# Shaping a minibinder for a Penicillium DUF7770 protein

The binder covers a patch of strands and flanking loops on a DUF7770 domain-containing protein from Penicillium. This surface mixes hydrophobic side chains, polar and charged groups, and exposed backbone.

Target sequence, possibly one domain of the protein: MSGFQPVHYVPASRQAQILAMPVKRILAVPHRKAGGTNHWCLYLSSSPASSVRIDCQPSHTVPSSVLRGGSKANLIISELPYEISTDAQAQFILDVAPGLSVGQVWGEFTRYGRHKYEFDAMGVGCRCWTTDQINLLYQLQFVGNASQVAAAKAGILKLWPDQTPLPLDQGAYYQ

Starting binder, a helical protein of 64 residues: MIEIDLEELKRDDDTNITLFVRAKNELAKKGISSESKKYLEDFLSDNPDPTLEQVKEVIKKVLQ

A model of the two together, with the target as the first chain:
Amino acid sequence: MSGFQPVHYVPASRQAQILAMPVKRILAVPHRKAGGTNHWCLYLSSSPASSVRIDCQPSHTVPSSVLRGGSKANLIISELPYEISTDAQAQFILDVAPGLSVGQVWGEFTRYGRHKYEFDAMGVGCRCWTTDQINLLYQLQFVGNASQVAAAKAGILKLWPDQTPLPLDQGAYYQ
Amino acid sequence: MIEIDLEELKRDDDTNITLFVRAKNELAKKGISSESKKYLEDFLSDNPDPTLEQVKEVIKKVLQ
């Protein structure tokens, strides 16, 4: 697929402002179940009334190149007038290094190819993607609290709100 | 016959793009044509800040 652009800013006209937003904390959040599982997003919060959500979604429309029968992800980066969605079923706070911006986080994600992701044929893979980014954030010391990292990763291995265990899904990164 | 109900699909704090992506995912799961899949993906690429009415119209066209 020549010309596929996985990354979408919402609103697109505010891309520069979105990337310039300071990050005061990061939250990993499972949303109300659809199809039996939670969809996880990362929220880069600047205040209780302002955040940028990074949402890794299966396109279902752009075929995978690595996973058989899967689809390439859209990455939707949204400026929001709240910290986390009212659909949130839990939240896992990751304390951040001082002076962090959305652009620094997203810049490292793109440098490591984290925007080039694929979901399997069932449209599953957001929990693996979220775990990968939490690990990268810790590796880079953008988040430094190992207990918070462990709690978030343990939370990803459960369904919410009932906390039933669910083994990690798998996705893939493409070039 | 493929059908979706946007009112049941919409969540209170959805952006119009989030609603569109949710609807696109449901339509794809229900087995729309390759042409319809491309049409929906092109809409996403071409319309970065769609109105709710634009979302409704593009979904309606795919269901015709």

All structures and binding changes here are computed, and none has been confirmed by measurement. Each step alters the baseline, the best design so far, and is compared with it.

## The central strands and the loop around target Thr61

With serine in place of binder Lys24, predicted binding is strongly disfavoured. The lysine, on helix 2, hydrogen-bonds to the backbone of target Ser59 and rests against Thr61. Serine probably cannot reach that far, and the variant finds no reliable docking position.

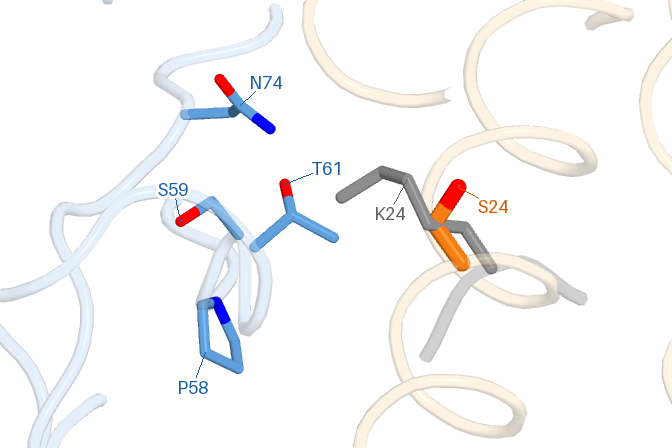
Serine in place of Lys24 near target Ser59 and Thr61, with the old side chain gray, the new one orange and target residues blue. These views use one predicted model apiece and draw its polar contacts as dashes; the text goes by what most predictions agree on, which may be fewer bonds.

Next, lysine in place of binder Leu44 sharply lowers predicted binding. This helix 3 leucine lies against target His8. A charged group may be hard to accommodate there, and no dependable complex emerges.

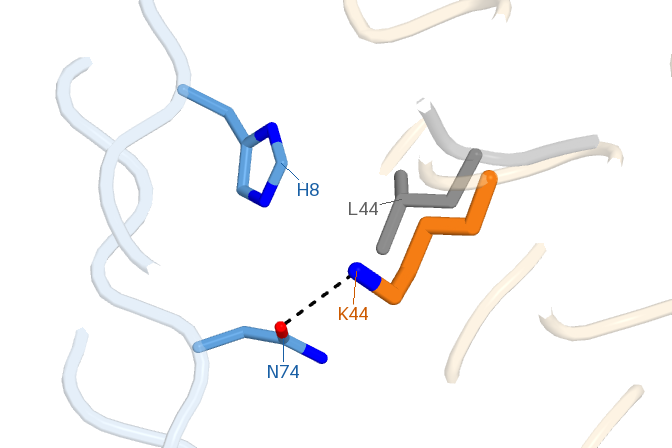
Lysine in place of Leu44, near target His8 and Asn74.

Given aspartate in place of binder Glu41, modelled binding drops steeply. The glutamate, also on helix 3, hydrogen-bonds to target Thr61 and leans on Val62. Aspartate keeps the charge but is one carbon shorter, and the docking becomes uncertain, suggesting that reach matters.

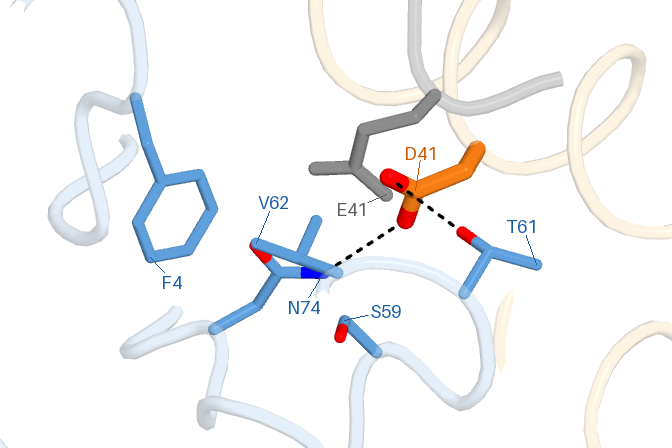
Aspartate in place of Glu41, near target Thr61 and Val62.

Alanine in place of binder Val21 is expected to leave the complex about as stable. Valine packs against target Gln57 and Ile76, whereas alanine only grazes Ile76. Binder Asn25 meanwhile shifts its hydrogen bond from Gln57 to His60. The lost packing seems to cost little, but the baseline keeps valine.

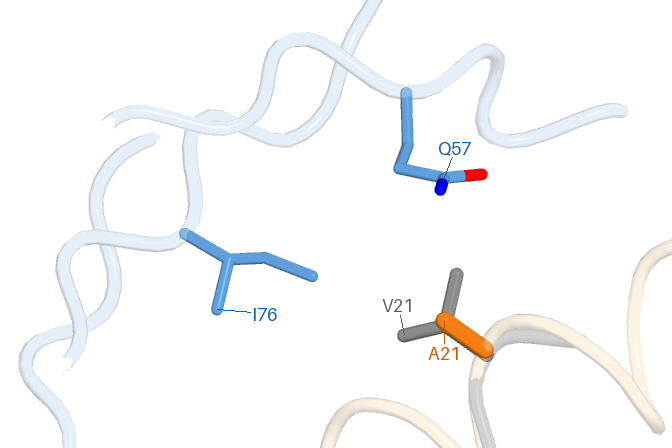
Alanine in place of Val21, near target Gln57 and Ile76.

## The binder's loops and helix 2

For methionine in place of binder Asp13, the predicted direction of binding is downward. This loop residue hydrogen-bonds to target Tyr82, Ser85 and Thr86. Methionine makes no lasting contact, and binder Asp12 ends up near the like-charged target Asp87. Losing those bonds without compensation may explain the decline.

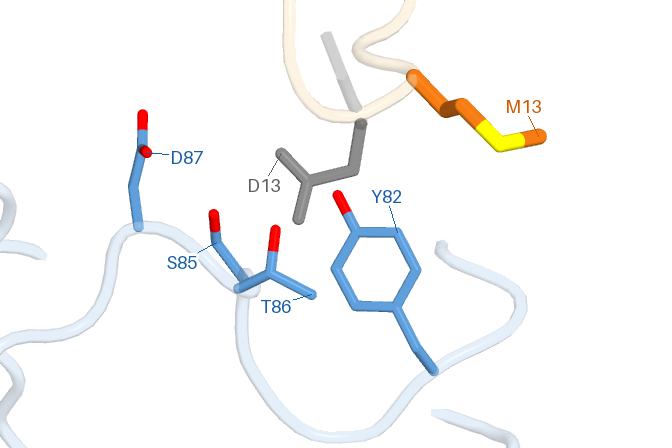
Methionine in place of Asp13, near target Tyr82, Ser85 and Thr86.

With asparagine in place of binder Ala28, the modelled interaction is essentially unaffected. Both residues lie against target His60. Elsewhere, binder Leu44 gains packing on target Asn74, while binder Lys24 loses its packing on Thr61 and Asp49 its bond to Ala12. Alanine stays.

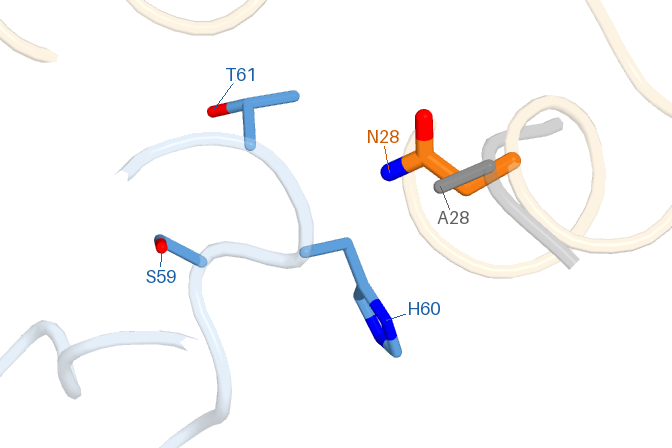
Asparagine in place of Ala28, beside target His60.

Here leucine in place of binder Asp49 greatly lowers predicted binding. The aspartate, in the loop after helix 3, touches target Pro11 and hydrogen-bonds to the backbone of Ala12. A leucine side chain cannot hydrogen-bond, which may be why no convincing pose appears.

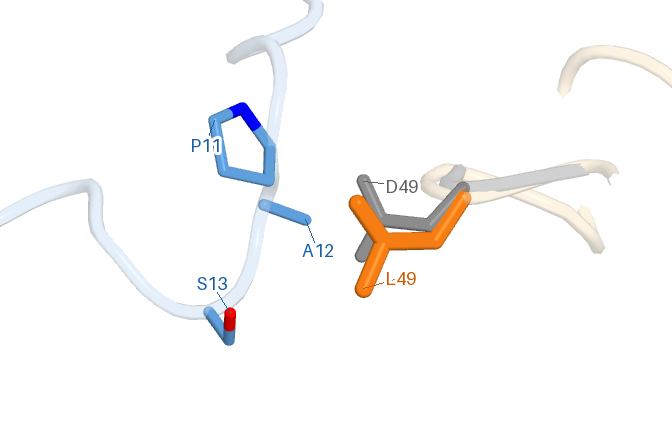
Leucine in place of Asp49, overlaid on the baseline pose near target Pro11 and Ala12.

Given glycine in place of binder Asn25, predicted binding rises greatly. Asparagine hydrogen-bonds to target Gln57 and packs against His60, while glycine merely brushes Ser59 and His60. Binder Lys24, however, gains hydrogen bonds to target Thr61 and Asn74. Glycine usually destabilizes a helix, but here removing the side chain may let helix 2 seat better. This variant becomes the baseline.

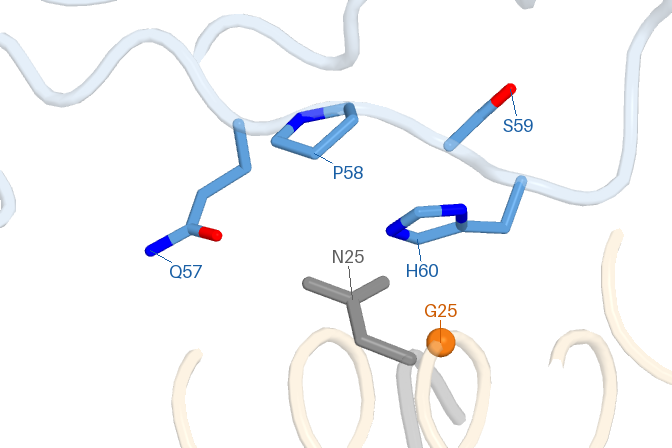
Glycine in place of Asn25, near target Gln57, Ser59 and His60.

Tyrosine in place of binder Lys24 is expected to weaken the complex severely. The lysine now bonds to target Ser59, Thr61 and Asn74, and with tyrosine the docking is unresolved. Like serine, a rigid ring probably cannot replace a flexible chain tipped with several hydrogen-bond donors.

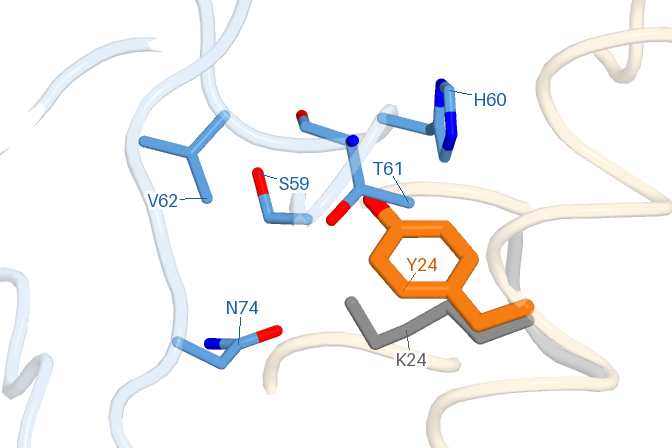
Tyrosine in place of Lys24, overlaid on the baseline pose near target Ser59, Thr61 and Asn74.

For valine in place of binder Ile17, predicted binding shows no clear direction. Isoleucine, on helix 2, spans target Val10 and Ile76, while the smaller valine reaches only Val10. Binder Asp49 gains a bond to the backbone of target Ser13, and binder Lys24 loses its bond to Asn74. These changes may offset each other, and isoleucine stays.

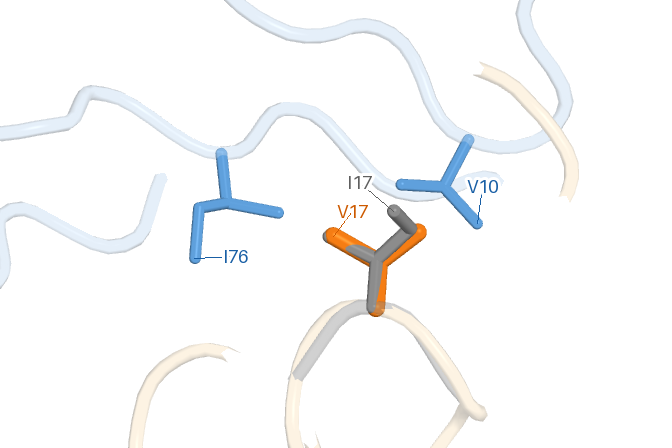
Valine in place of Ile17, near target Val10 and Ile76.

## The rim around target Tyr82 and Ala12

With glutamine in place of binder Asp13 and tyrosine in place of Pro48, predicted binding is heavily disfavoured. Asp13 bonds to the target's Tyr82 loop, and Pro48 sits against target Ala12. The variant has no trustworthy pose, and either substitution could be responsible.

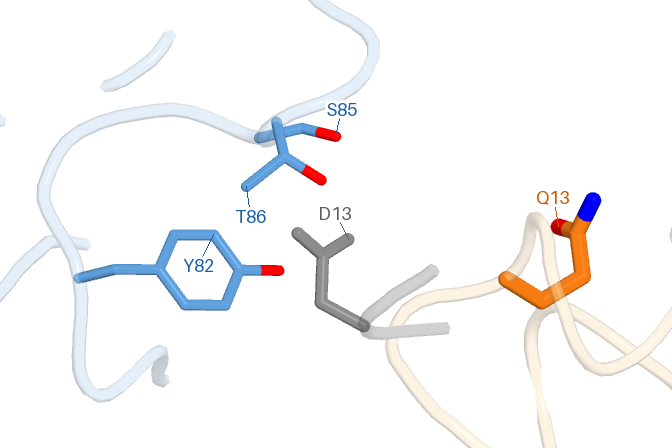
Glutamine in place of Asp13, overlaid on the baseline pose near target Tyr82, Ser85 and Thr86.

Methionine in place of binder Lys24, together with glutamate in place of Asp49, lowers modelled binding sharply. Methionine lacks the amine that bonds around target Thr61, and glutamate may be too long for the backbone bond at Ala12. The docking is uncertain, and the two effects cannot be separated.

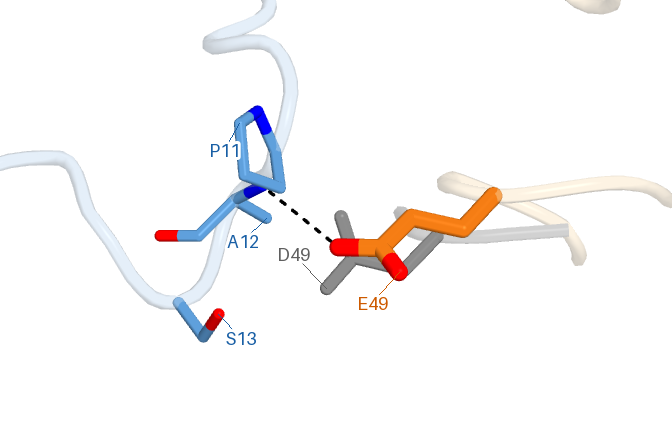
Glutamate in place of Asp49, near target Pro11, Ala12 and Ser13.

Given leucine in place of binder Ala28 and histidine in place of Asp49, predicted binding drops far below the baseline. The original residues meet target His60 and the Pro11–Ala12 stretch, respectively, and the variant settles into no clear pose. Losing Asp49 is a plausible cause, but the leucine is never tested alone.

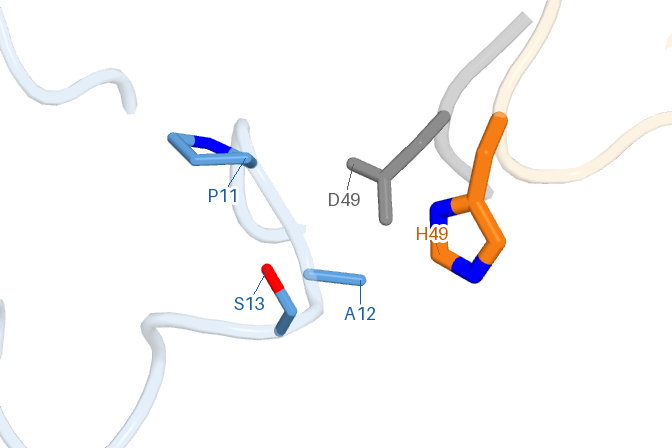
Histidine in place of Asp49, near target Pro11, Ala12 and Ser13.

## The target's N-terminus and His60

Glutamine in place of binder Ser45 is expected to strengthen the complex. Serine, on helix 3, hardly reaches target Met1. The longer glutamine packs against Phe4 and hydrogen-bonds to the backbone of Gln5, apparently putting an idle position to use. It joins the baseline.

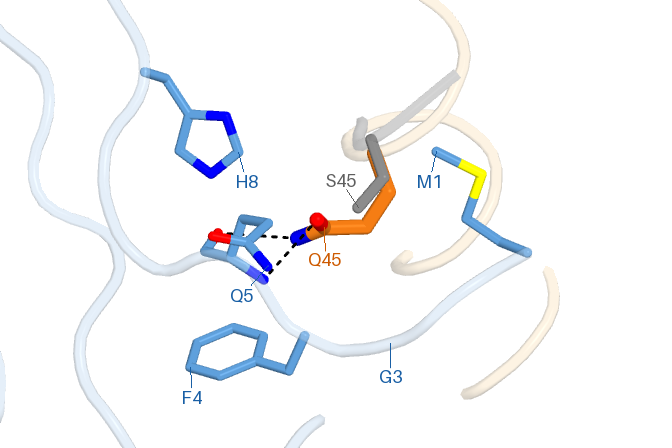
Glutamine in place of Ser45, near target Met1, Phe4 and Gln5.

For arginine in place of binder Lys29, the computed change in binding is negligible. Both pack against target His60 from helix 2. Arginine adds a hydrogen bond there, but binder Asp49 loses its packing on target Ala12. An extra bond need not bring a net gain, and lysine stays.

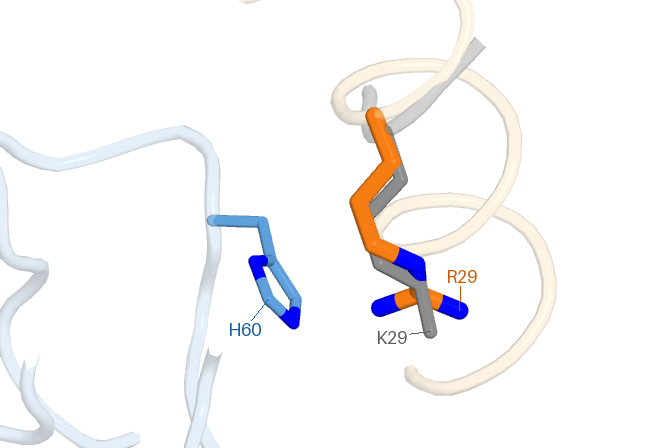
Arginine in place of Lys29, beside target His60.

## Charged and polar groups across the interface

With serine in place of binder Asp13 and leucine in place of Thr18, predicted binding improves. Serine gives up the contacts with the target's Tyr82 loop, but also removes a negative charge near target Asp87. Leucine trades threonine's hydrogen bond to target Arg53 for packing against Gln57.

The neighbours rearrange too. Binder Asp14 forms a salt bridge with target Arg53, and binder Asp12 forms one with Arg32 while coming close to Asp87. Binder Arg11 loses its bridge to Asp87. The new pairings may supply the compensation that methionine at position 13 lacked. Neither substitution can take sole credit, and both enter the baseline.

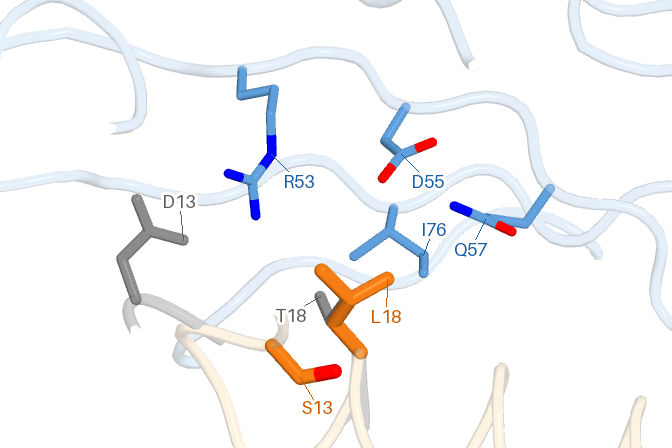
Serine in place of Asp13 and leucine in place of Thr18, with the old binder overlaid on the new pose, and target Arg53, Asp55, Gln57 and Ile76 drawn.

Here asparagine in place of binder Asp12 and threonine in place of Lys29 greatly lower predicted binding. Neutral asparagine should ease repulsion from target Asp87 but cannot form the salt bridge with Arg32, and threonine may fall short of His60. Without a reliable pose, the cause stays open.

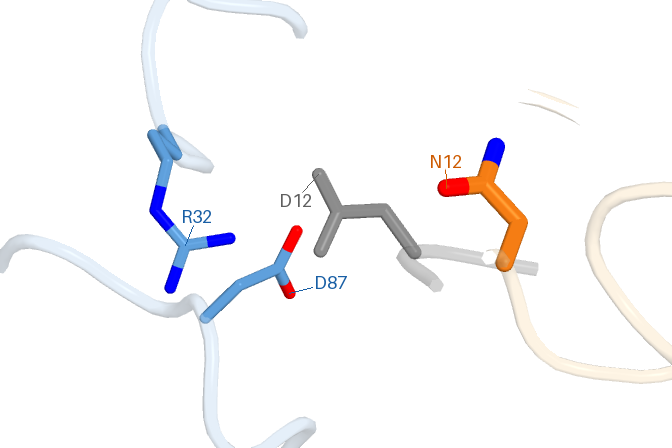
Asparagine in place of Asp12, overlaid on the baseline pose near target Arg32 and Asp87.

Given alanine in place of binder Glu41, modelled binding drops steeply. Glutamate packs against target Phe4 and Val62 and bonds to Thr61, while alanine only skims Thr61 and Val62. Binder Lys24 also loses its bond to Thr61, Lys29 its contact with His60, and Gln45 its bond to Gln5. Together with the aspartate result, this suggests that the full-length glutamate steadies the surrounding interface.

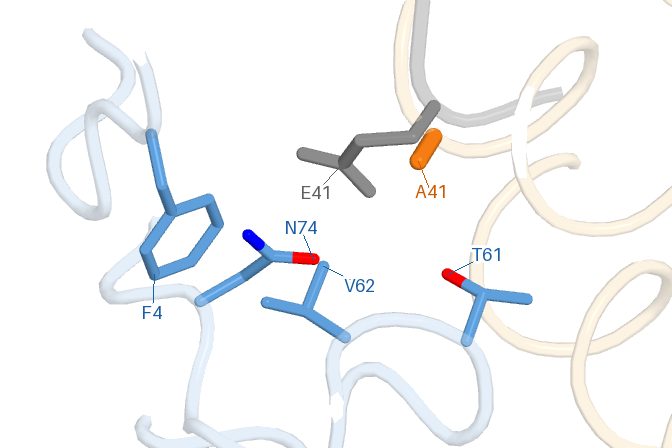
Alanine in place of Glu41, near target Phe4, Thr61 and Val62.

## What this surface wants

The best design carries serine in place of Asp13, leucine in place of Thr18, glycine in place of Asn25 and glutamine in place of Ser45. Its interface is modelled with confidence, and it is predicted to bind far better than the starting binder.

Final sequence: MIEIDLEELKRDSDTNILLFVRAKGELAKKGISSESKKYLEDFLQDNPDPTLEQVKEVIKKVLQ

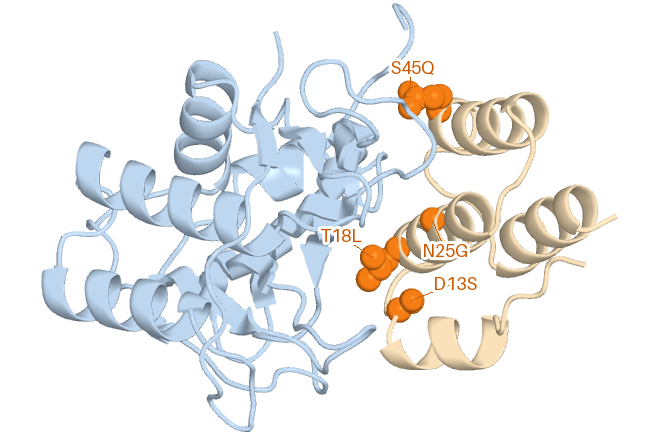
The final complex, with the target pale blue, the binder pale orange and side chains that differ from the start as orange spheres.

The predictions favor long, charged side chains around target Thr61, namely binder Lys24 and Glu41, with glycine at position 25. They also favor binder Leu44 against target His8, Asp49 at the backbone of Ala12, and Gln45 reaching Phe4 and Gln5. Binder Asp12 and Asp14 facing target Arg32 and Arg53, and Leu18 against Gln57, look useful, though none is tested alone.

Binder positions 17 and 21 tolerate smaller hydrophobic residues, position 28 accepts asparagine, and position 29 accepts arginine. The predictions argue against shortening Glu41, replacing Lys24 or Asp49, putting lysine at position 44, or giving up Asp13's hydrogen bonds without new contacts nearby.